# Side-chain edits in a minibinder against a bacterial alanyl-tRNA synthetase family protein

Target sequence: MPKDYDPSMHSAEHILNQTMVRMYNCGRCVNAHIEKKKSRIDYKFNREISPEEISEIEKRVNEIINQNLPVREEFISREEAESRYNLSKLPEDAGDRIRIIHIGDYDSCPCSGVHVKSTAEIGKFKIISSSYSNNLLRLRFKLGKDS

Starting binder sequence: NKLARIEKILADMEENDEIMASLVKWYLGALDDPVKRKYYEEYAADFIAEMAELRKELKEVLAQ

Computed backbone of the complex, before any changes:
Amino acid sequence: MPKDYDPSMHSAEHILNQTMVRMYNCGRCVNAHIEKKKSRIDYKFNREISPEEISEIEKRVNEIINQNLPVREEFISREEAESRYNLSKLPEDAGDRIRIIHIGDYDSCPCSGVHVKSTAEIGKFKIISSSYSNNLLRLRFKLGKDS
Amino acid sequence: NKLARIEKILADMEENDEIMASLVKWYLGALDDPVKRKYYEEYAADFIAEMAELRKELKEVLAQ
Repeated sequence: MPKDYDPSMHSAEHILNQTMVRMYNCGRCVNAHIEKKKSRIDYKFNREISPEEISEIEKRVNEIINQNLPVREEFISREEAESRYNLSKLPEDAGDRIRIIHIGDYDSCPCSGVHVKSTAEIGKFKIISSSYSNNLLRLRFKLGKDS
Repeated sequence: NKLARIEKILADMEENDEIMASLVKWYLGALDDPVKRKYYEEYAADFIAEMAELRKELKEVLAQ
């Protein structure tokens, strides 16, 4: 994980992951590099996506952001988490109490990183690049600062 | 710290190059759509400016 955490970027990544799962059934990202200015996300995929698909992803992610959903945490046992979630992305020393991040009713996943408290804090989601190579679709996005 | 700073700037420049490559592909696919062309042209200007700032920052760090 990159050392420059940004709660808005990290929460946006979770919304993007769930959106990609719902649109393509491709799974959540296999790699993510979250930074303050721009973030890079890799998905297992079998083709490039079109500009029209990029626009649709942006639309859906921004629709979720604009619902002003609460972002809340829940702690459950490791045994329960293992039966319900993929824990492979958690640190090896995450322990027996697993933190689950809920973005409204839209997404729930294990996560130890920082997040916003409401999607209202995220800002406008914009995909700034898309590329495909070696069965990976790589997206980059930024968040707008509409003051 | 200087070396780490330089490495970060170079990685940011590589990232910007990848973004511009993606944008060029989108632009070339939209040559018959004036609205999309204008959008991509304005978008490209942001990354041209960002690369200029990265070059300036690199020169400043190397001069220290």

The target was a bacterial protein containing an alanyl-transfer RNA synthetase family domain, and the binder was a helical miniprotein of 64 residues. All structures and outcomes here were computed, and none was measured in an assay.

The site on the target centered on strands carrying Lys126, Ile128, Ser129, Ser130, Arg140 and Lys142. It also took in the target's loop residues Glu35 and Lys38 and a helix bearing Pro51, Ile54, Ser55 and Glu58. The binder faced this surface with two helices. Below, residues belong to the binder unless identified as the target's. Each variant was compared with the baseline, the best design up to that point, and its edits were carried forward only where stated.

1. Ile19 to Tyr and Trp26 to Asn were made together in the first helix. Ile19 had rested against target Lys38, Ser129 and Arg140, and Trp26 against target Pro51, Ile54, Ile128 and Ser129. The calculation strongly disfavored the variant and could not place it reliably on the target. Crowding at position 19 or lost nonpolar surface at position 26 could have been responsible.

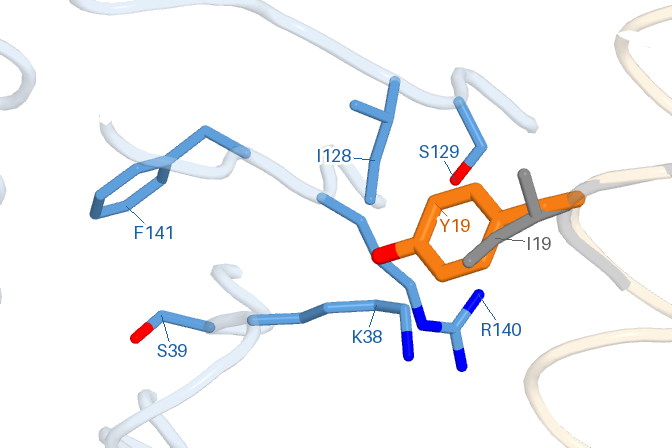
Ile19 to Tyr overlaid on the baseline pose, with the old side chain gray, the new one orange, and target residues including Lys38, Ser129 and Arg140 blue. Throughout, dashed lines are the polar contacts of just the one model drawn; some don't hold up in repeat predictions, and the text doesn't count them.

2. Phe47 to Glu replaced a second-helix ring that had lain against target Ile128. The edit was predicted to be harmless but offered no clear gain, so it was not kept. Glu47 formed a salt bridge with target Lys38 while Glu15 lost its own, suggesting that the lysine had merely traded partners.

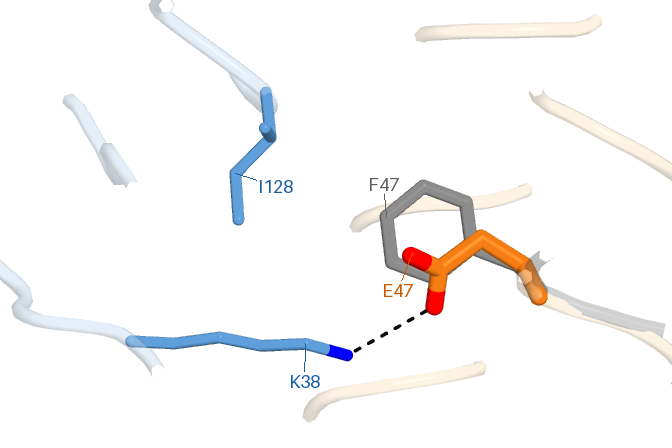
Phe47 to Glu beside target Lys38 and Ile128.

3. Tyr39 to Glu and Tyr43 to Asn changed the second helix. Both tyrosines had packed against target Lys126, with Tyr39 also hydrogen bonding to it and Tyr43 reaching target Ile128. The modelled interface improved, and this variant became the baseline. Glu39 made a salt bridge with target Lys126, despite sitting near the target's negative Glu58, while Asn43 only grazed the surface. Elsewhere, Lys36 gained a hydrogen bond to target Ser55, Asp46 paired with target Lys142, and Lys25 lost its bridge to target Glu48. Better charge matching with the target's lysines was a plausible reason, though neither edit could be credited alone.

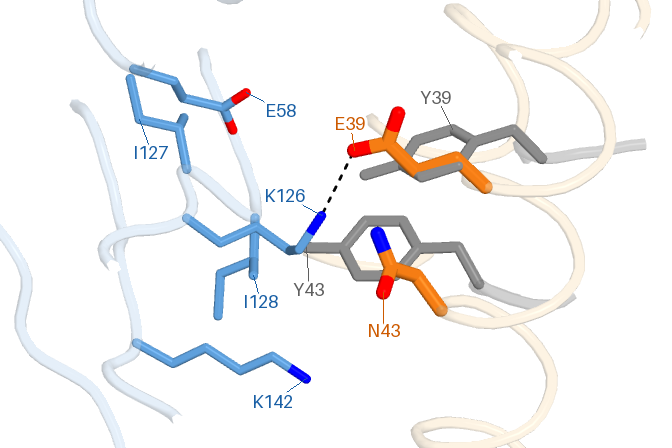
Tyr39 to Glu and Tyr43 to Asn with target Glu58, Lys126, Ile128 and Lys142.

4. Glu15 to Arg was combined with Glu39 to Asp. Glu15, in the first helix, had formed salt bridges with target Lys38 and Arg140, and Glu39 with target Lys126. Predicted affinity was far lower, and no dependable complex emerged. An arginine facing positive target residues probably met repulsion, although the shorter acid at position 39 might have contributed.

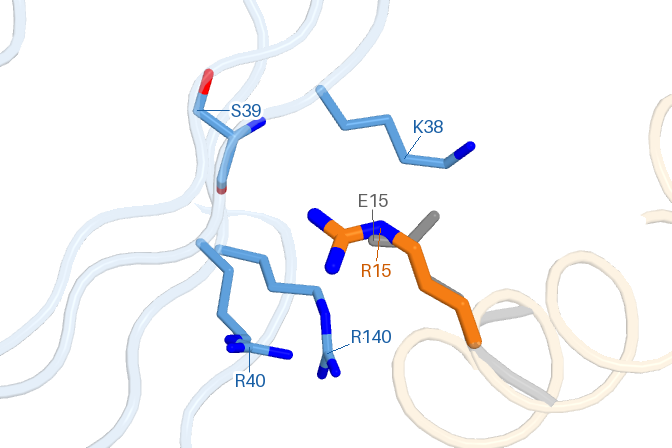
Glu15 to Arg overlaid on the baseline pose near target Lys38 and Arg140.

5. Glu18 to Arg and Asp46 to Ala altered an acid in each helix, previously paired with target Arg140 and Lys142 respectively. The pair was predicted to be very harmful, leaving the binder's position uncertain. Reversing one charge and deleting the other likely spoiled the match with the target's basic strand residues.

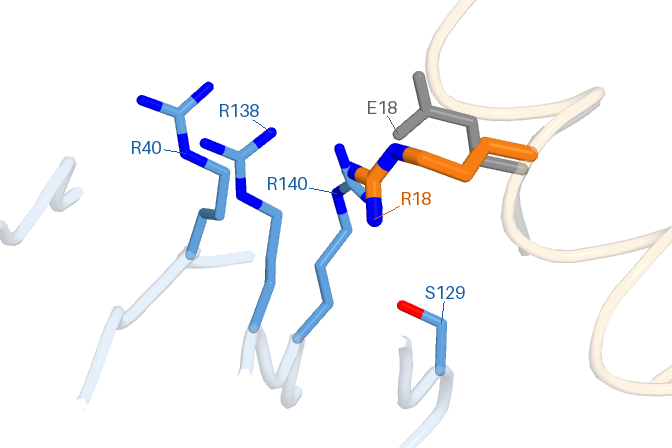
Glu18 to Arg on the baseline pose, with target Arg40, Arg138 and Arg140.

6. Lys36 to Ser came with Phe47 to Leu. Lys36, in the second helix, had hydrogen bonded to target Ser55, and Phe47 had touched target Lys38 and Ile128. The modelled interface deteriorated sharply, with no convincing arrangement of the chains. Both replacements were smaller and may have fallen short of those partners.

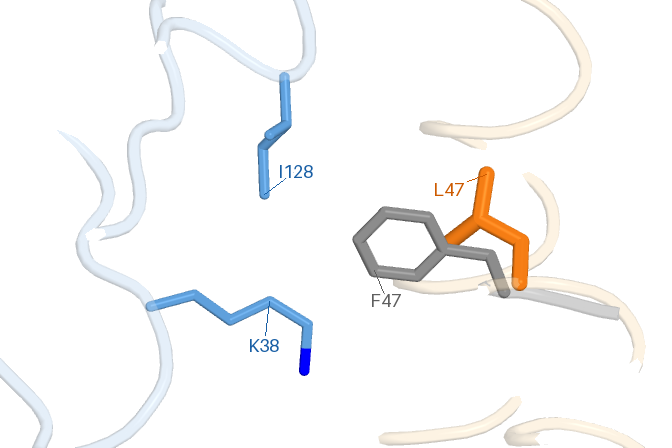
Phe47 to Leu on the baseline pose beside target Lys38 and Ile128.

7. Lys8 to Tyr and Ile19 to Phe put rings on the first helix. Lys8 had formed a salt bridge with target Glu35, while Ile19 had nestled among target Lys38, Ile128, Ser129 and Arg140. These edits were predicted to diminish binding greatly, and no trustworthy placement resulted. The ring may have been too bulky for position 19, but the lost charge pair was another possible cause.

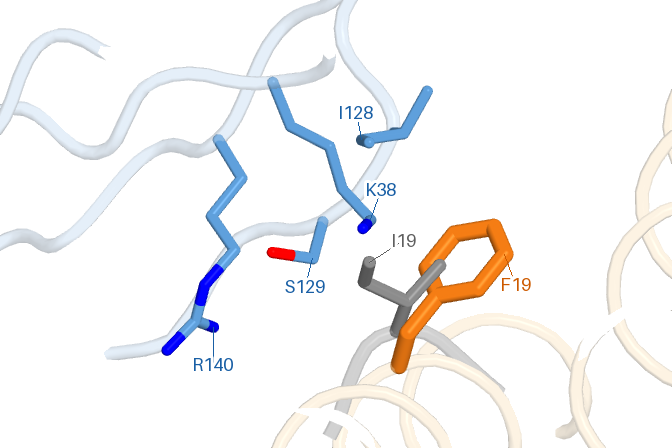
Ile19 to Phe on the baseline pose among target Lys38, Ile128, Ser129 and Arg140.

8. Lys8 to Ile and Ile19 to Trp replaced the same partner of target Glu35 and the same tightly surrounded isoleucine. This variant was heavily disfavored by the calculation and had no well-defined binding mode. Tyr, Phe and Trp at position 19 had all accompanied large losses, suggesting limited room, although none was tested alone.

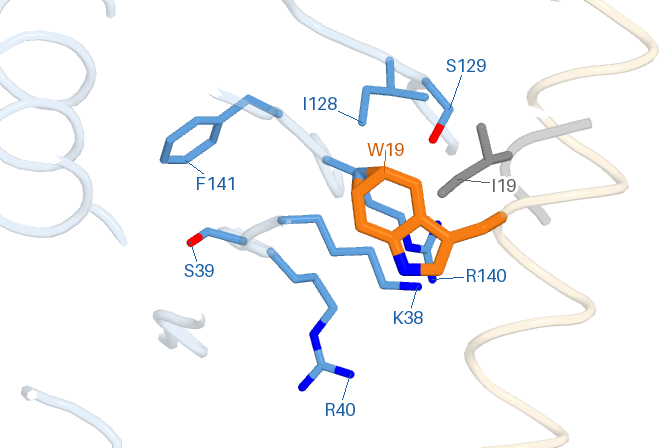
Ile19 to Trp with target Lys38, Ile128, Ser129 and Arg140.

9. Trp26 to Ser changed a side chain that had covered target Ile54, Ile128, Ser129 and Ser130. Predicted affinity was much lower, and the binder found no reliable seat. This single edit isolated the importance of Trp26, whose broad ring probably buried surface between the target's helix and strand that serine could not cover.

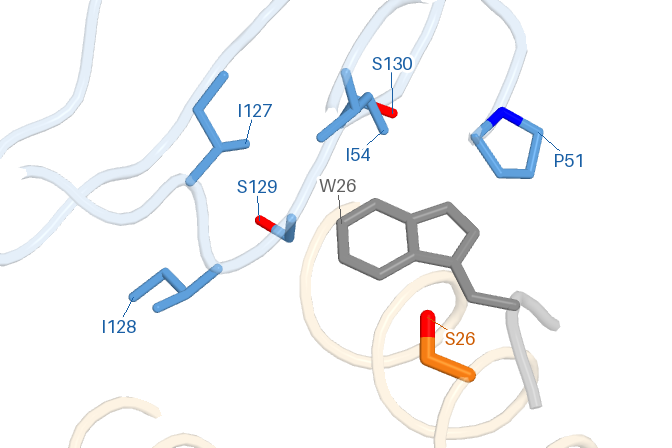
Trp26 to Ser with target Pro51, Ile54, Ile128 and Ser130.

10. Glu18 to Arg was paired with Asn43 to Asp. Glu18 had bridged to target Arg140, whereas Asn43 had only brushed target Lys126 and Lys142. The calculation strongly disfavored the combination and left its orientation unresolved. Arg18 was shared with variant 5, making repulsion from target Arg140 a likely, though unproven, common cause.

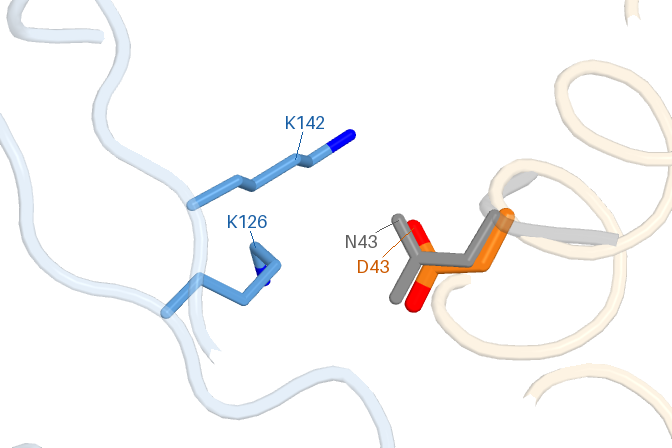
Asn43 to Asp on the baseline pose near target Lys126 and Lys142.

11. Glu15 to Tyr and Ser22 to Tyr both lay in the first helix. Glu15 had paired with target Lys38 and Arg140, and Ser22 had touched target Ser129 while hydrogen bonding to the backbone of target Ser130. The modelled interface deteriorated severely, leaving no credible contacts to inspect. A serine so near the target's backbone probably left little space for a ring, though the two effects could not be separated.

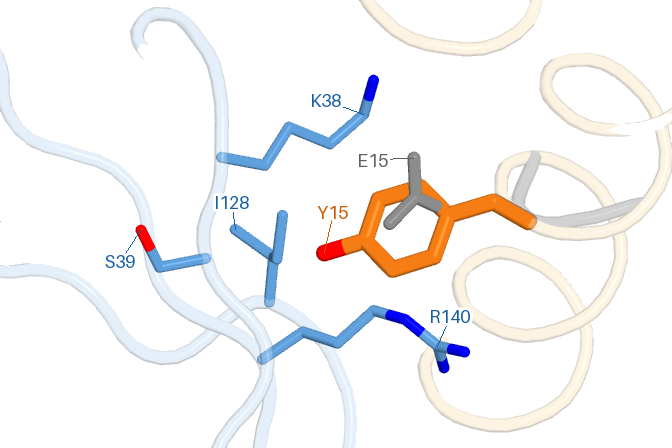
Glu15 to Tyr on the baseline pose with target Lys38, Ile128 and Arg140.

12. Glu15 to Met and Lys36 to Gly replaced the acid facing target Lys38 and Arg140 and the hydrogen bond donor to target Ser55. Together they were predicted to be very harmful, and the complex was poorly defined. Lost polar contacts may have mattered, as may glycine's tendency to loosen a helix.

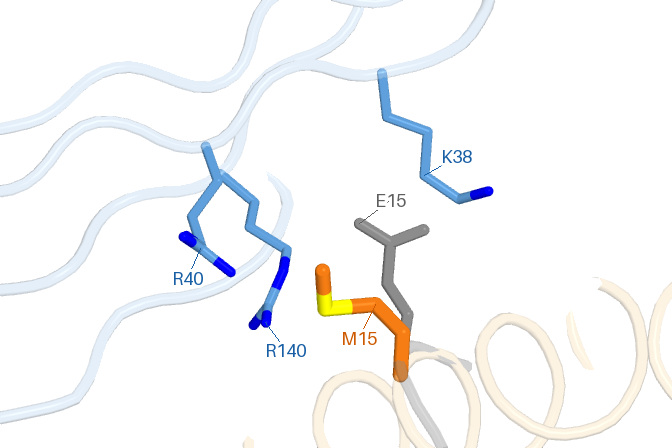
Glu15 to Met on the baseline pose near target Lys38, Arg40 and Arg140.

13. Lys36 to Arg accompanied Glu50 to His in the second helix. Lys36 had bonded to target Ser55, and Glu50 had formed a salt bridge with target Lys38. Predicted affinity was lower. Arg36 kept the hydrogen bond and added a bridge to target Glu52, and Trp26 gained contact with target Pro51, but His50 had no lasting partner. Losing the acid beside target Lys38 may have outweighed those gains.

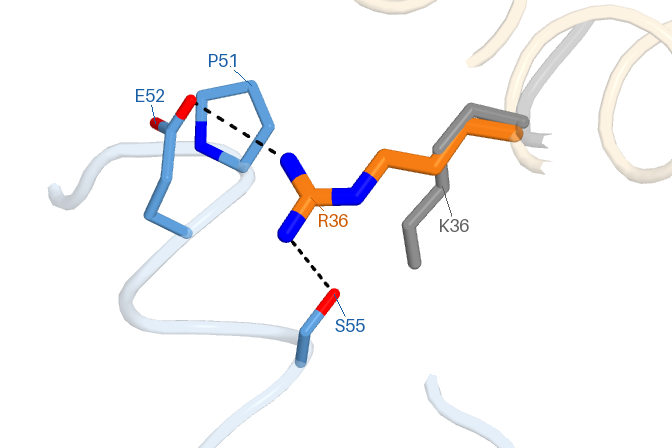
Lys36 to Arg with target Pro51, Glu52 and Ser55.

14. Glu15 to Thr was made with Phe47 to Glu. Glu15 had bridged to target Lys38 and Arg140 while lying near the like-charged target Glu35, and Phe47 had leaned on target Lys38 and Ile128. The calculation favored this variant, which became the baseline. Thr15 packed against target Arg140 and hydrogen bonded to it, and Glu47 paired with target Lys38. Lys25 regained its bridge to target Glu48 and Asn43 hydrogen bonded to target Lys126, while Glu18 lost its packing against target Arg140. Since Glu47 alone had made little difference in variant 2, the edits may have cooperated, one taking over the target's lysine and the other easing repulsion from target Glu35.

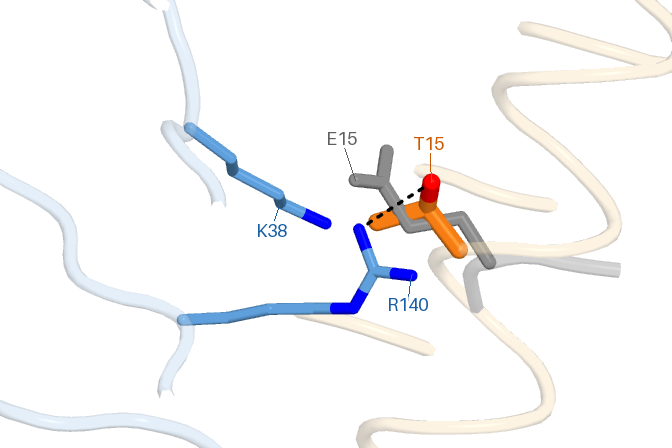
Glu15 to Thr beside target Lys38 and Arg140.

15. Thr15 to Glu and Ser22 to Glu replaced residues that had hydrogen bonded to target Arg140 and the backbone of target Ser130, respectively. The edits were predicted to diminish binding sharply. Glu15 bridged to target Arg140, and Glu22 still touched target Ser129 but lacked the backbone bond. Glu47 gained a bridge to target Lys142, while Lys25 lost its bridge to target Glu48. Because Glu15 had been tolerated alongside Glu47 in variant 2, the loss of Ser22 was the likelier cause.

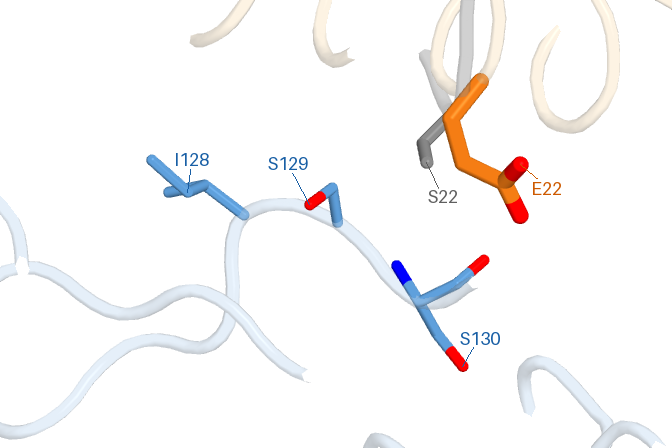
Ser22 to Glu with target Ile128, Ser129 and Ser130.

16. Lys8 to Tyr was joined by Trp26 to Arg. Lys8 had paired with target Glu35, and Trp26 had spanned target Ile54 and the strand from Ile128 to Ser130. Predicted affinity fell steeply, and no reliable docking emerged. A charged arginine probably suited that partly nonpolar patch poorly, consistent with the other Trp26 replacements, although the Lys8 edit may have added to the loss.

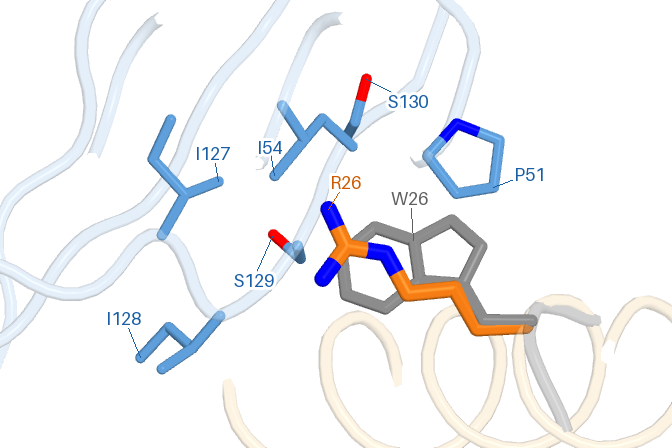
Trp26 to Arg on the baseline pose near target Ile54, Ile128 and Ser130.

17. Asn43 to Leu changed a residue that had hydrogen bonded to target Lys126. This lone edit was predicted to boost binding and entered the baseline. Leu43 packed against the same lysine, while Lys25 lost its bridge to target Glu48. Leucine plausibly suited the hydrocarbon stem of the lysine, and it also generally supports a helix better than asparagine does.

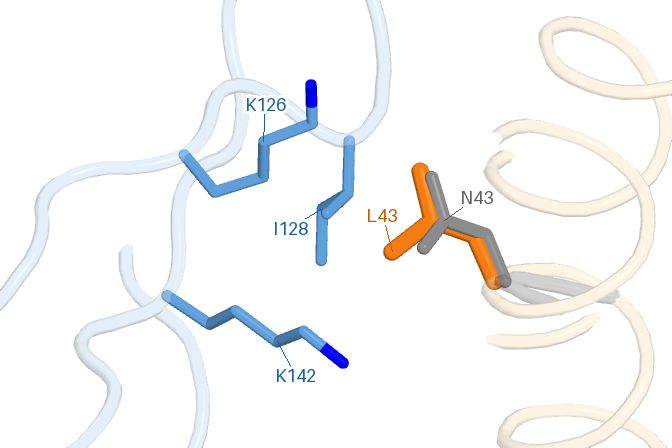
Asn43 to Leu with target Lys126, Ile128 and Lys142.

18. Asp32 to Ser was combined with Glu39 to Asp. Asp32, in a loop, had made no persistent target contact, while Glu39 had packed and paired with target Lys126 near target Glu58. Predicted affinity was essentially unchanged, and the baseline stood. Ser32 had no steady partner either. Asp39 kept the salt bridge but lost both the packing and the close approach to target Glu58, effects that may have cancelled. This tolerance also pointed toward Arg15 as the main problem in variant 4.

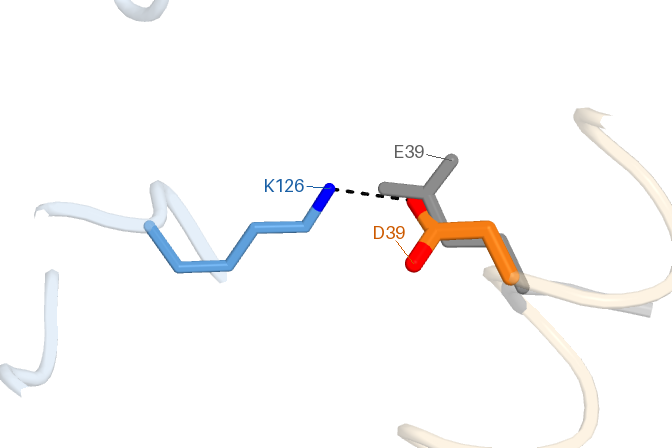
Glu39 to Asp beside target Lys126.

The best design was variant 17, which carried Glu15 to Thr, Tyr39 to Glu, Tyr43 to Leu (by way of Asn) and Phe47 to Glu. The calculation strongly favored it over the start and modelled its interface with confidence.

Final binder sequence: NKLARIEKILADMETNDEIMASLVKWYLGALDDPVKRKEYEELAADEIAEMAELRKELKEVLAQ

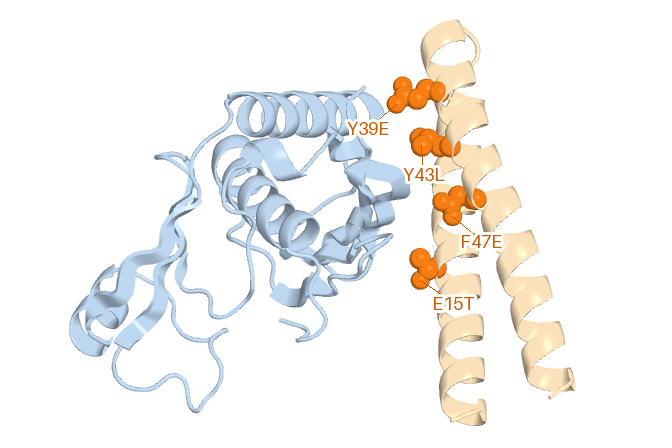
The whole final complex, with the target pale blue, the binder pale orange, and side chains that differ from the start as orange spheres.

Overall, the predictions favored a closely fitted first helix. They preferred the large aromatic Trp26 over target Ile54 and Ile128, the compact nonpolar Ile19 beside target Ser129 and Arg140, and the small Ser22 bonded to the backbone of target Ser130. Of these, only Trp26 was tested alone.

Around that center, the favored design set acids against the target's positive charges: Glu18 at target Arg140, Glu39 (with Asp tolerated) at target Lys126, Asp46 at target Lys142, and Glu47 and Glu50 at target Lys38. Leucine was preferred to asparagine at position 43, and threonine suited position 15 when Glu47 accompanied it. Lys8 and Lys36 retained contacts with target Glu35 and Ser55, though their separate value was unresolved. Mostly through paired edits, the predictions argued against replacing Trp26, putting rings at position 19, enlarging Ser22, removing the acid at position 50, or placing arginine at position 15 or 18.